A lysine flanked by leucines and methionines marked this site on the transcriptional regulator MraZ from Slackia piriformis, placing a positive charge beside an oily stretch of helix.

Target sequence: MSGLFGEYRHKIDAKGRLSLPAALRKGLTEDTQLVVVPNVKTGFLSVYTVEAFEAWQDALFEKKGGYNPGDRMHVMLRTKLNASAMPAKIDAVGRITLVAKQREMASLEKDAVLVGNTDHFEIWDAVRWDEFQSSIDLDELLFS

Starting minibinder, 72 residues: SPETFDDLSPRQRREFREYFAKIVGELRDVGLLPEGAEADNLTPEDRAEVQQDVIDFLIDLDPEEAAAAASQ

Predicted structure:
């Protein structure tokens, strides 16, 4: 899963199903194992393939000098990350189902924004996404 | 049944404090705890879960030391 870009607005139905735009589900089938990972710090869900999630973890631990199974903190952190990642698949019509706990952890209401992030995508509540976007000053980030 | 803080040796209890504060920061930084989370401001639910994970980890690392402390 690569080349994921753009911002897409969709609704979550009463059963927690969310249609994925074609741009974000390229190369995915009903047999593709996905993982949904909450970010409660900012309030969104990340959706990875297993391979992309493992690569993300590897990059995280490379910043720490490489995963060291003798390092107590590395073991605890990886364990908590893996426990937070819930398996998921798309259905025959390209929808992903978000369970009530996942929607609660990301403060999702009925309107969602899906955002490509190169090798994964994110699911945000639409009101919260618009507030987040309106708070960003790109000129300040680029020139400060 | 889950292990408790009292099952730790005095050395493990000192280590607990260091590991607890550090893991809270790591979990926050990867998005598993809220923004601004620190060792002293967790919700009771988050504190209980992280605290139990650190206790279990310390006991699993040196179960003989924990067993010796508990027999006193």
């Amino acid at each position: 899963m690569s080349g994921l870009f753009g911002e897409y607005r969709h609704k979550i139905d009463a059963k927690g199903r969310l249609s994925l735009p074609a741009a974000l589900r390229k190369g995915l089938t009903e047999d593709t194992q996905l993982v949904v990972v909450p970010n409660v710090k900012t309030g969104f869900l990340s959706v990875y393939t297993v391979e992309a999630f493992e690569a993300w973890q590897d990059a995280l631990f490379e910043k720490k000098g490489g995963y060291n199974p003798g390092d107590r903190m590395h073991v605890m952190l990886r364990t908590k990350l893996n426990a937070s990642a819930m398996p998921a698949k798309i259905d025959a019509v390209g929808r992903i189902t978000l369970v009530a706990k996942q929607r609660e952890m990301a403060s999702l209401e009925k309107d969602a924004v899906l955002v490509g992030n190169t090798d994964h995508f994110e699911i945000w509540d639409a009101v919260r996404w618009d507030e987040f976007q309106s708070s960003i000053d790109l000129d300040e980030l680029l020139f400060s | 049944s889950p292990e408790t803080f009292d099952d730790l040796s005095p050395r493990q209890r000192r280590e607990f404090r260091e590991y607890f504060a550090k893991i809270v920061g790591e979990l926050r930084d990867v998005g598993l705890l809220p923004e601004g989370a620190e060792a002293d401001n967790l919700t009771p639910e988050d504190r209980a879960e992280v605290q139990q994970d650190v206790i279990d980890f310390l006991i699993d690392l040196d179960p003989e030391e924990a067993a010796a402390a508990a027999s006193q």

That lysine, target Lys80, paired with Glu49 and Asp53 in the binder's second helix. The binder's first helix lay across target Met73, Met76 and Leu77, and the loop after it met target Val40 and Lys41. All structures and binding effects described here were inferred by computation, not measured. Each mutant was compared with its parent, the best design up to that point. Residues belong to the binder unless marked as the target's.

The first mutant carried Glu15→Gln, at a first-helix position with no lasting target contact. Predicted binding was about the same. The glutamine found no partner either, so removing the charge probably cost the interface little.

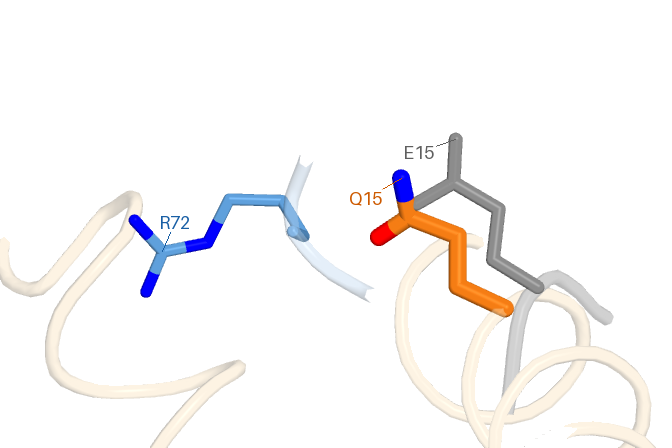
Glu15→Gln near target Arg72, with the old side chain gray, the new one orange and the target's residues blue. Throughout, dashed lines are the polar contacts of just the one model drawn; the text goes by what most predictions agree on, which may be fewer bonds.

In the second helix, Asp53→Gln changed a salt-bridge partner of target Lys80, and Leu58→Ala shortened a residue outside the interface. Computed binding went down sharply, and the binder could no longer be placed reliably. The lost charge pair, a less well supported fold, or both could have been responsible.

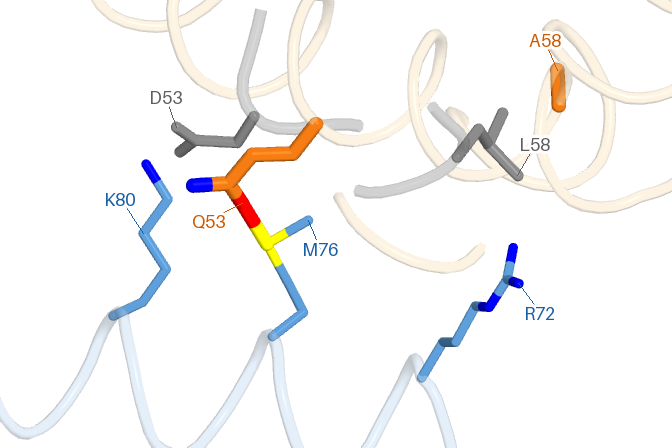
Asp53→Gln and Leu58→Ala, with target Arg72, Met76 and Lys80.

Glu26→Met, Val30→Ile and Glu35→Pro came together. Glu26 had paired with target Lys64 and touched target Leu77, Val30 had rested on target Leu60 and Leu81, and Glu35 had paired with target Lys41. Predicted affinity fell. Met26 reached target Met73 and Ile30 reached target Leu77, but both salt bridges were gone, and the added nonpolar contact apparently did not compensate.

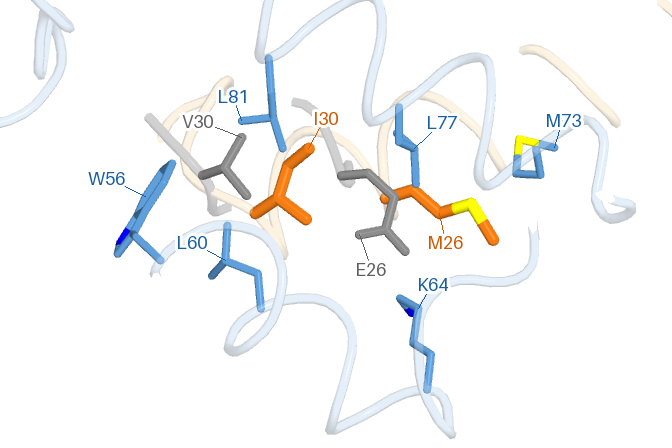
Val30→Ile and Glu26→Met among target Leu60, Lys64, Met73, Leu77 and Leu81.

Ile23→Trp enlarged a first-helix residue lying against target Met73, Met76 and Leu77. The replacement was predicted to improve binding, and this mutant became the parent. Tryptophan kept those neighbors and added target Lys80, while Glu35 gained a backbone hydrogen bond to target Lys41. The flexible methionines probably fitted well around a broad aromatic ring.

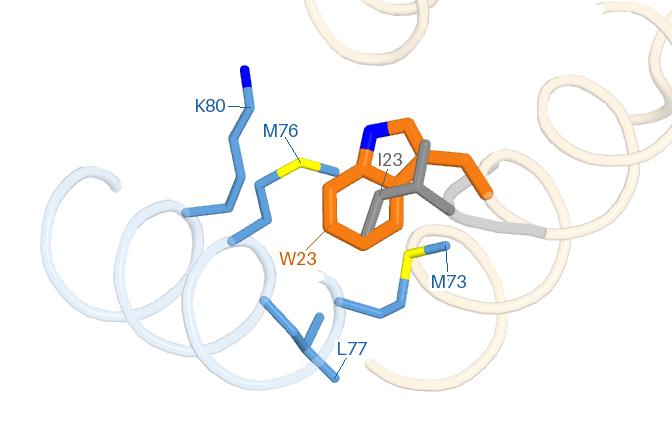
Ile23→Trp with target Met73, Met76, Leu77 and Lys80.

The next mutant combined Trp23→Phe at that patch with Glu3→Tyr, outside the interface, and Phe57→Leu, where the ring had covered target Arg72, Met73 and Met76. Computed binding hardly moved. Phe23 kept the tryptophan's partners except target Leu77, Leu57 lay against target Met76 and Thr79, and Tyr3 stayed free. The smaller hydrophobic residues seemed to provide enough cover.

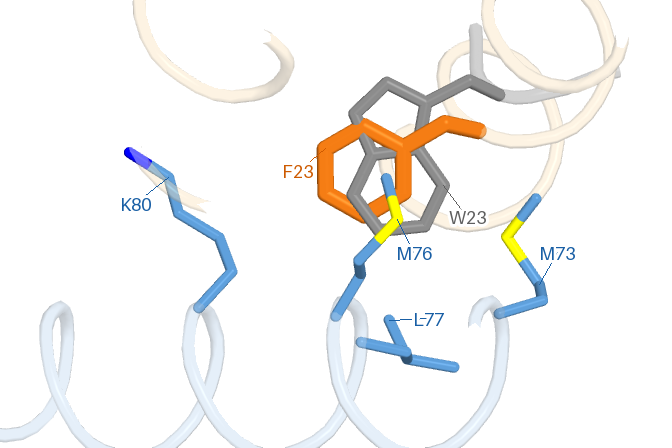
Trp23→Phe in the triple mutant, with target Met73, Met76, Leu77 and Lys80.

Glu3→Tyr and Trp23→Phe were also tried with Phe57 left in place. The pair was predicted to be harmless but brought no gain. Phenylalanine touched the same target residues as tryptophan, suggesting that a single ring sufficed, and Glu15 formed a salt bridge with target Arg72.

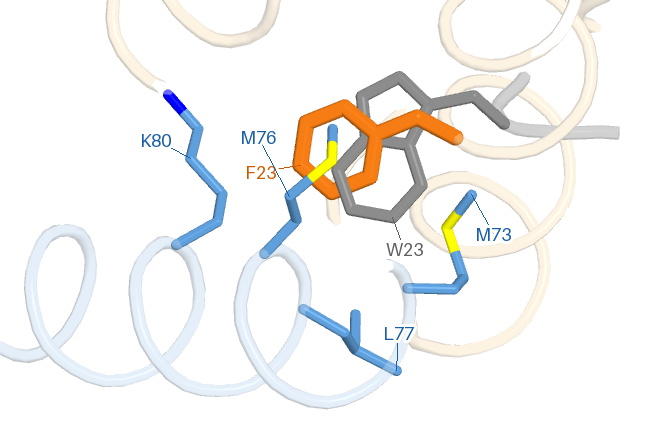
Trp23→Phe in the double mutant, with target Met73, Met76, Leu77 and Lys80.

Gly31→Val and Pro34→Asp altered the loop, alongside Glu49→Tyr. Gly31 had hydrogen-bonded to the backbone of target Val40, Pro34 had grazed target Val40 and Lys41, and Glu49 had paired with target Lys80. Predicted binding was far weaker, with no dependable model of the complex. Valine may have resisted a backbone shape open to glycine, and tyrosine could not supply a negative charge, but the effects were not separated.

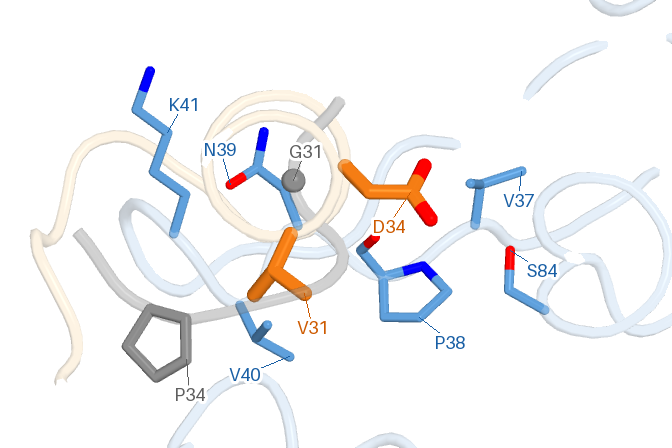
Gly31→Val and Pro34→Asp laid onto the parent's pose, near target Val40 and Lys41.

Leu33→Gln changed a loop residue that only brushed target Val40 and Lys41. Computed binding went down. Glutamine brushed the same residues, so the contacts offered no explanation; perhaps leucine had helped hold the loop in shape.

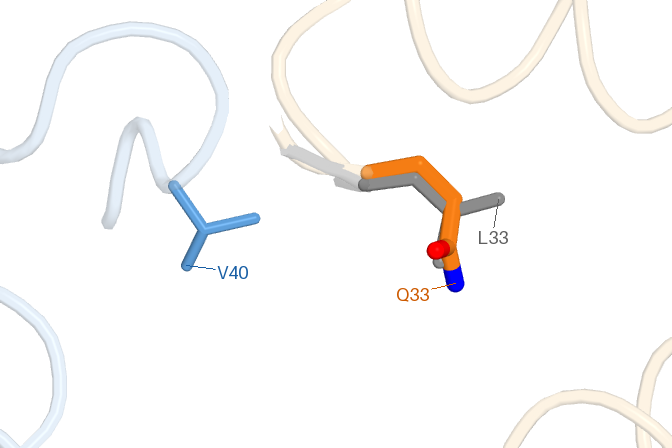
Leu33→Gln beside target Val40.

Glu35→Asp shortened the loop residue that leaned on target Lys41 and hydrogen-bonded to its backbone. This was predicted to be harmful. Aspartate formed a salt bridge with that lysine but lost the backbone bond, possibly because its shorter reach shifted the loop.

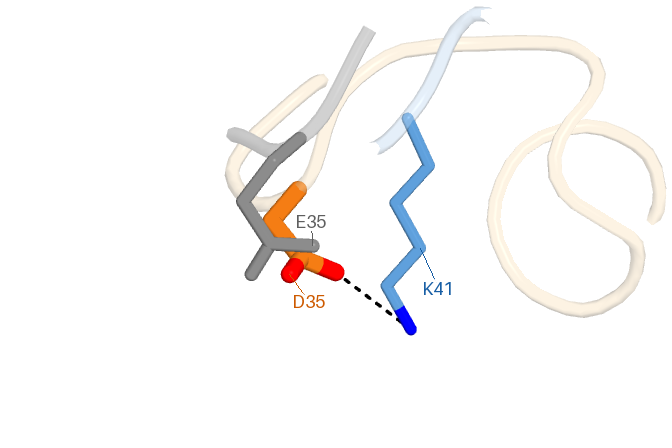
Glu35→Asp beside target Lys41.

Val54→Met lengthened a second-helix residue that had made no regular contact with the target. Predicted affinity stayed level. Methionine reached target Met76 while Leu32 slipped off target Leu81, and the two changes may have offset each other.

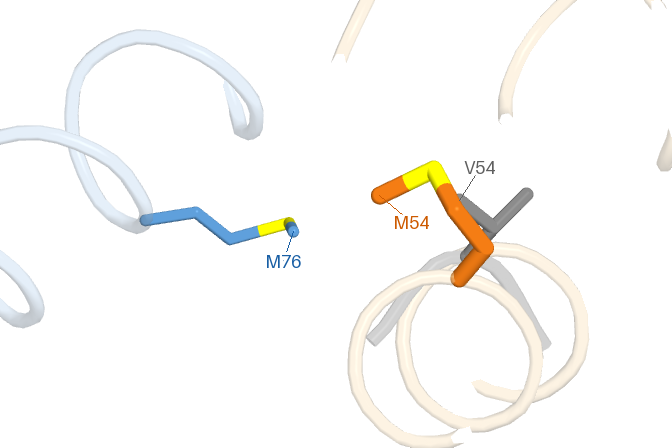
Val54→Met with target Met76.

Phe57→Leu, now alone, removed the ring from over target Arg72, Met73 and Met76. There was little change in computed binding. Leucine kept all those contacts, implying that the position did not need to be aromatic.

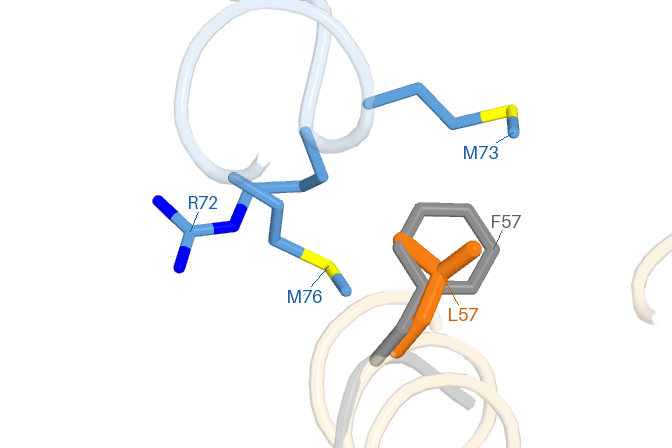
Phe57→Leu with target Arg72, Met73 and Met76.

Lys22→Gln, at a first-helix residue resting on target Met73, came with Glu3→Tyr and Thr43→Ser in loops outside the interface. Together they were predicted to be harmless. Gln22 only skimmed the methionine, which suggested that the lysine's contact had contributed little.

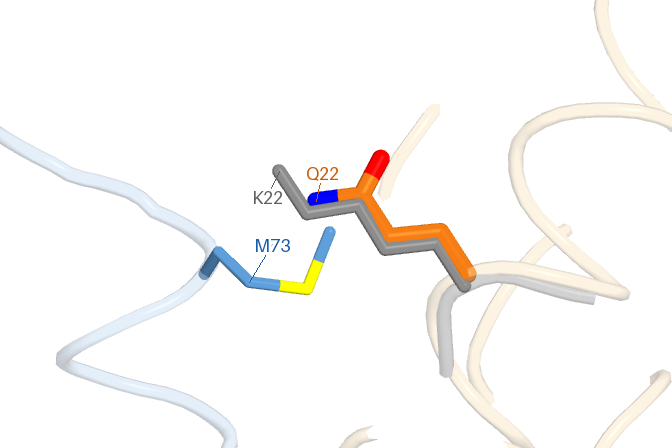
Lys22→Gln beside target Met73.

Leu32→Asp put an acid in the loop where leucine had nestled against target Lys80 and Leu81. Predicted affinity fell steeply, and no trustworthy bound arrangement emerged. Despite the nearby lysine, this spot probably called for nonpolar packing, since pulling a carboxylate out of water is costly.

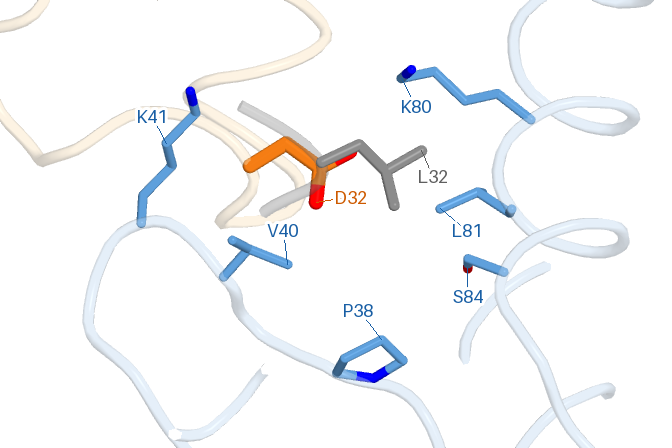
Leu32→Asp among target Val40, Lys80, Leu81 and Ser84.

Another mutant joined Lys22→Leu and Trp23→Phe, both at residues touching target Met73, with Glu35→Pro next to target Lys41. The set was predicted to impair binding severely. All three positions kept their packing partners, but proline, which has no amide hydrogen, lost the backbone bond, and Leu32 left target Lys80. Phe23 had been tolerated before, whereas both mutants with Pro35 had suffered. That made proline a suspect without clearing Leu22.

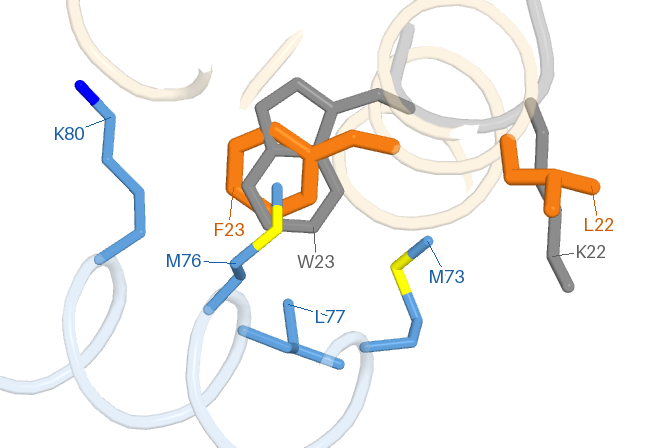
Trp23→Phe and Lys22→Leu with target Met73, Met76, Leu77 and Lys80.

Tyr19→Asn, at a first-helix residue lying on target Met73, was combined with Trp23→Phe over the methionine patch and Val54→Met, where valine had no steady partner. Predicted binding was stronger, and all three replacements passed into the new parent. Asn19 touched target Met73, Met54 touched target Met76, and Phe23 touched both, while Glu15 paired with target Arg72. Phe23 and Met54 had brought no gain in earlier mutants, so the benefit may have come from Asn19 or from the combination.

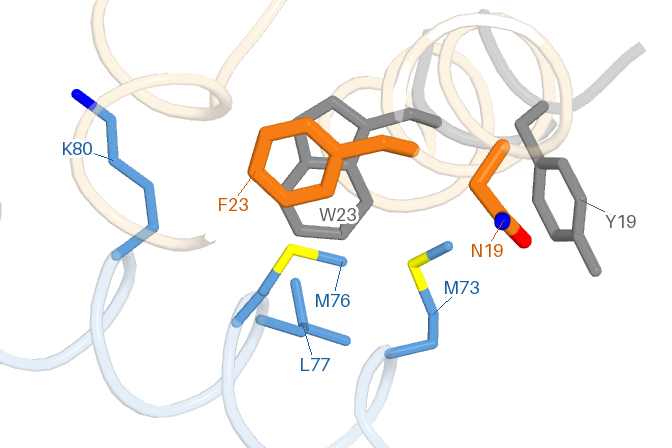
Trp23→Phe and Tyr19→Asn with target Met73, Met76, Leu77 and Lys80.

On this parent, Phe23→Tyr and Met54→Leu changed two neighbors of target Met76, and Glu49→Trp replaced an acid paired with target Lys80. Computed binding went down a long way. Tyr23 and Leu54 kept their partners, whereas Trp49 lay against the lysine without a salt bridge. Losing that charge pair was a plausible cause, consistent with the Tyr49 mutant, although position 49 was never changed alone.

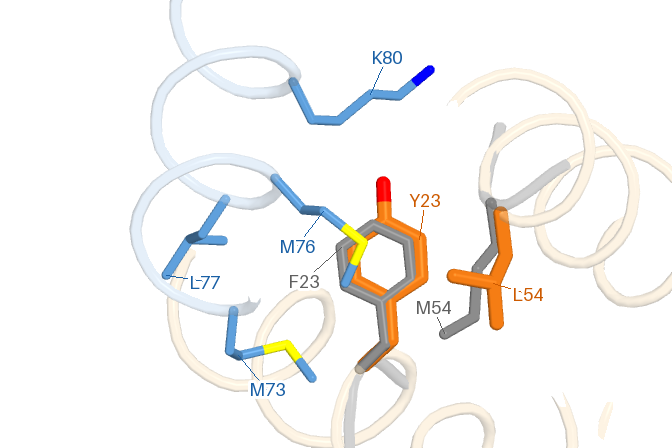
Phe23→Tyr and Met54→Leu with target Met73, Met76, Leu77 and Lys80.

Asp29→Glu lengthened a first-helix residue in glancing contact with target Lys41, and Ala48→Glu added a second-helix charge outside the interface. Predicted affinity was essentially unchanged. Neither glutamate gained a firm partner, and the loss of a salt bridge between Glu35 and target Lys41 appeared to be tolerated.

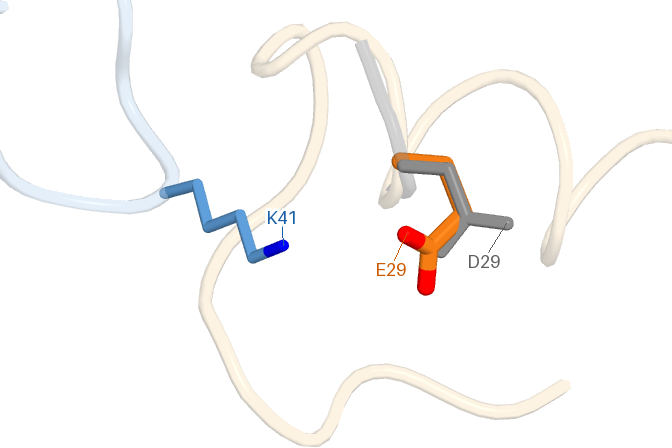
Asp29→Glu near target Lys41.

Asp29→Glu was tried again with Thr43→Ser, outside the interface, and Met54→Ile, against target Met76. This mutant was predicted to bind about as well as the parent. Glu29 now grazed target Lys64, and Ile54 still met target Met76, suggesting that either nonpolar side chain could serve there.

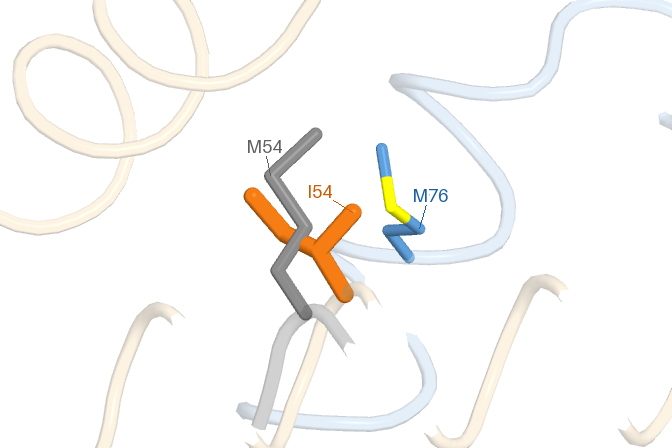
Met54→Ile with target Met76.

Glu3→Tyr, clear of the target, was paired with Val30→Trp at the end of the first helix, where valine touched target Leu60, Leu77 and Leu81. Predicted affinity rose, and both replacements were kept. Tryptophan held those leucines and extended to target Phe61 and Lys64, while Phe23 and Leu27 gained contact with target Leu77. Tyr3 still had no steady partner, so fuller coverage of the hydrophobic patch seemed the likelier reason, though Trp30 was not tested alone.

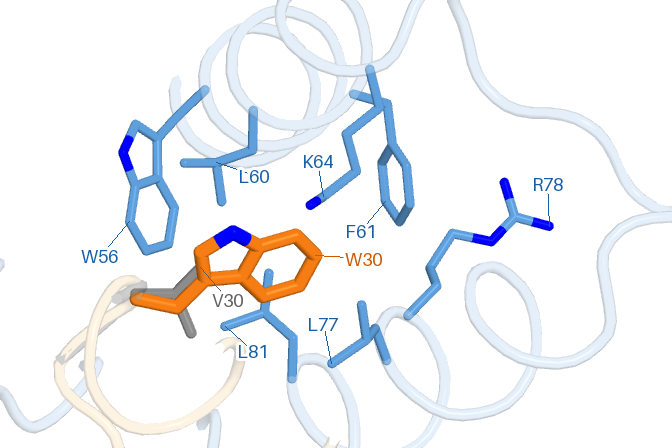
Val30→Trp among target Leu60, Phe61, Lys64, Leu77 and Leu81.

That mutant was the best design overall, with far stronger predicted binding than the start. It carried Glu3→Tyr, Tyr19→Asn, Ile23→Phe, Val30→Trp and Val54→Met.

Final sequence: SPYTFDDLSPRQRREFRENFAKFVGELRDWGLLPEGAEADNLTPEDRAEVQQDMIDFLIDLDPEEAAAAASQ

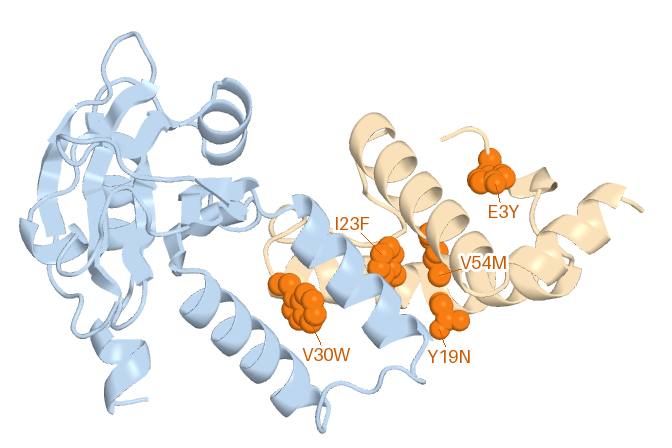
The final complex, with the target pale blue, the binder pale orange and side chains that differ from the start as orange spheres.

The predictions favored a broad hydrophobic face edged with acids. They preferred an aromatic residue at position 23, phenylalanine or tryptophan, over target Met73, Met76 and Leu77, and the best design set Trp30 against target Leu60, Phe61 and Leu81. Positions 54 and 57 accepted more than one nonpolar side chain near target Met76. Around this core, the favored designs kept Glu49 and Asp53 paired with target Lys80, and Glu26 with target Lys64.

In the loop, the predictions favored retaining Gly31 for its backbone bond to target Val40, leucines at 32 and 33, and glutamate at 35. Asp32, Gln33 and Asp35 each lowered computed binding on their own. Proline at 35 and removal of either acid facing target Lys80 also looked best avoided, although that evidence came only from combined replacements.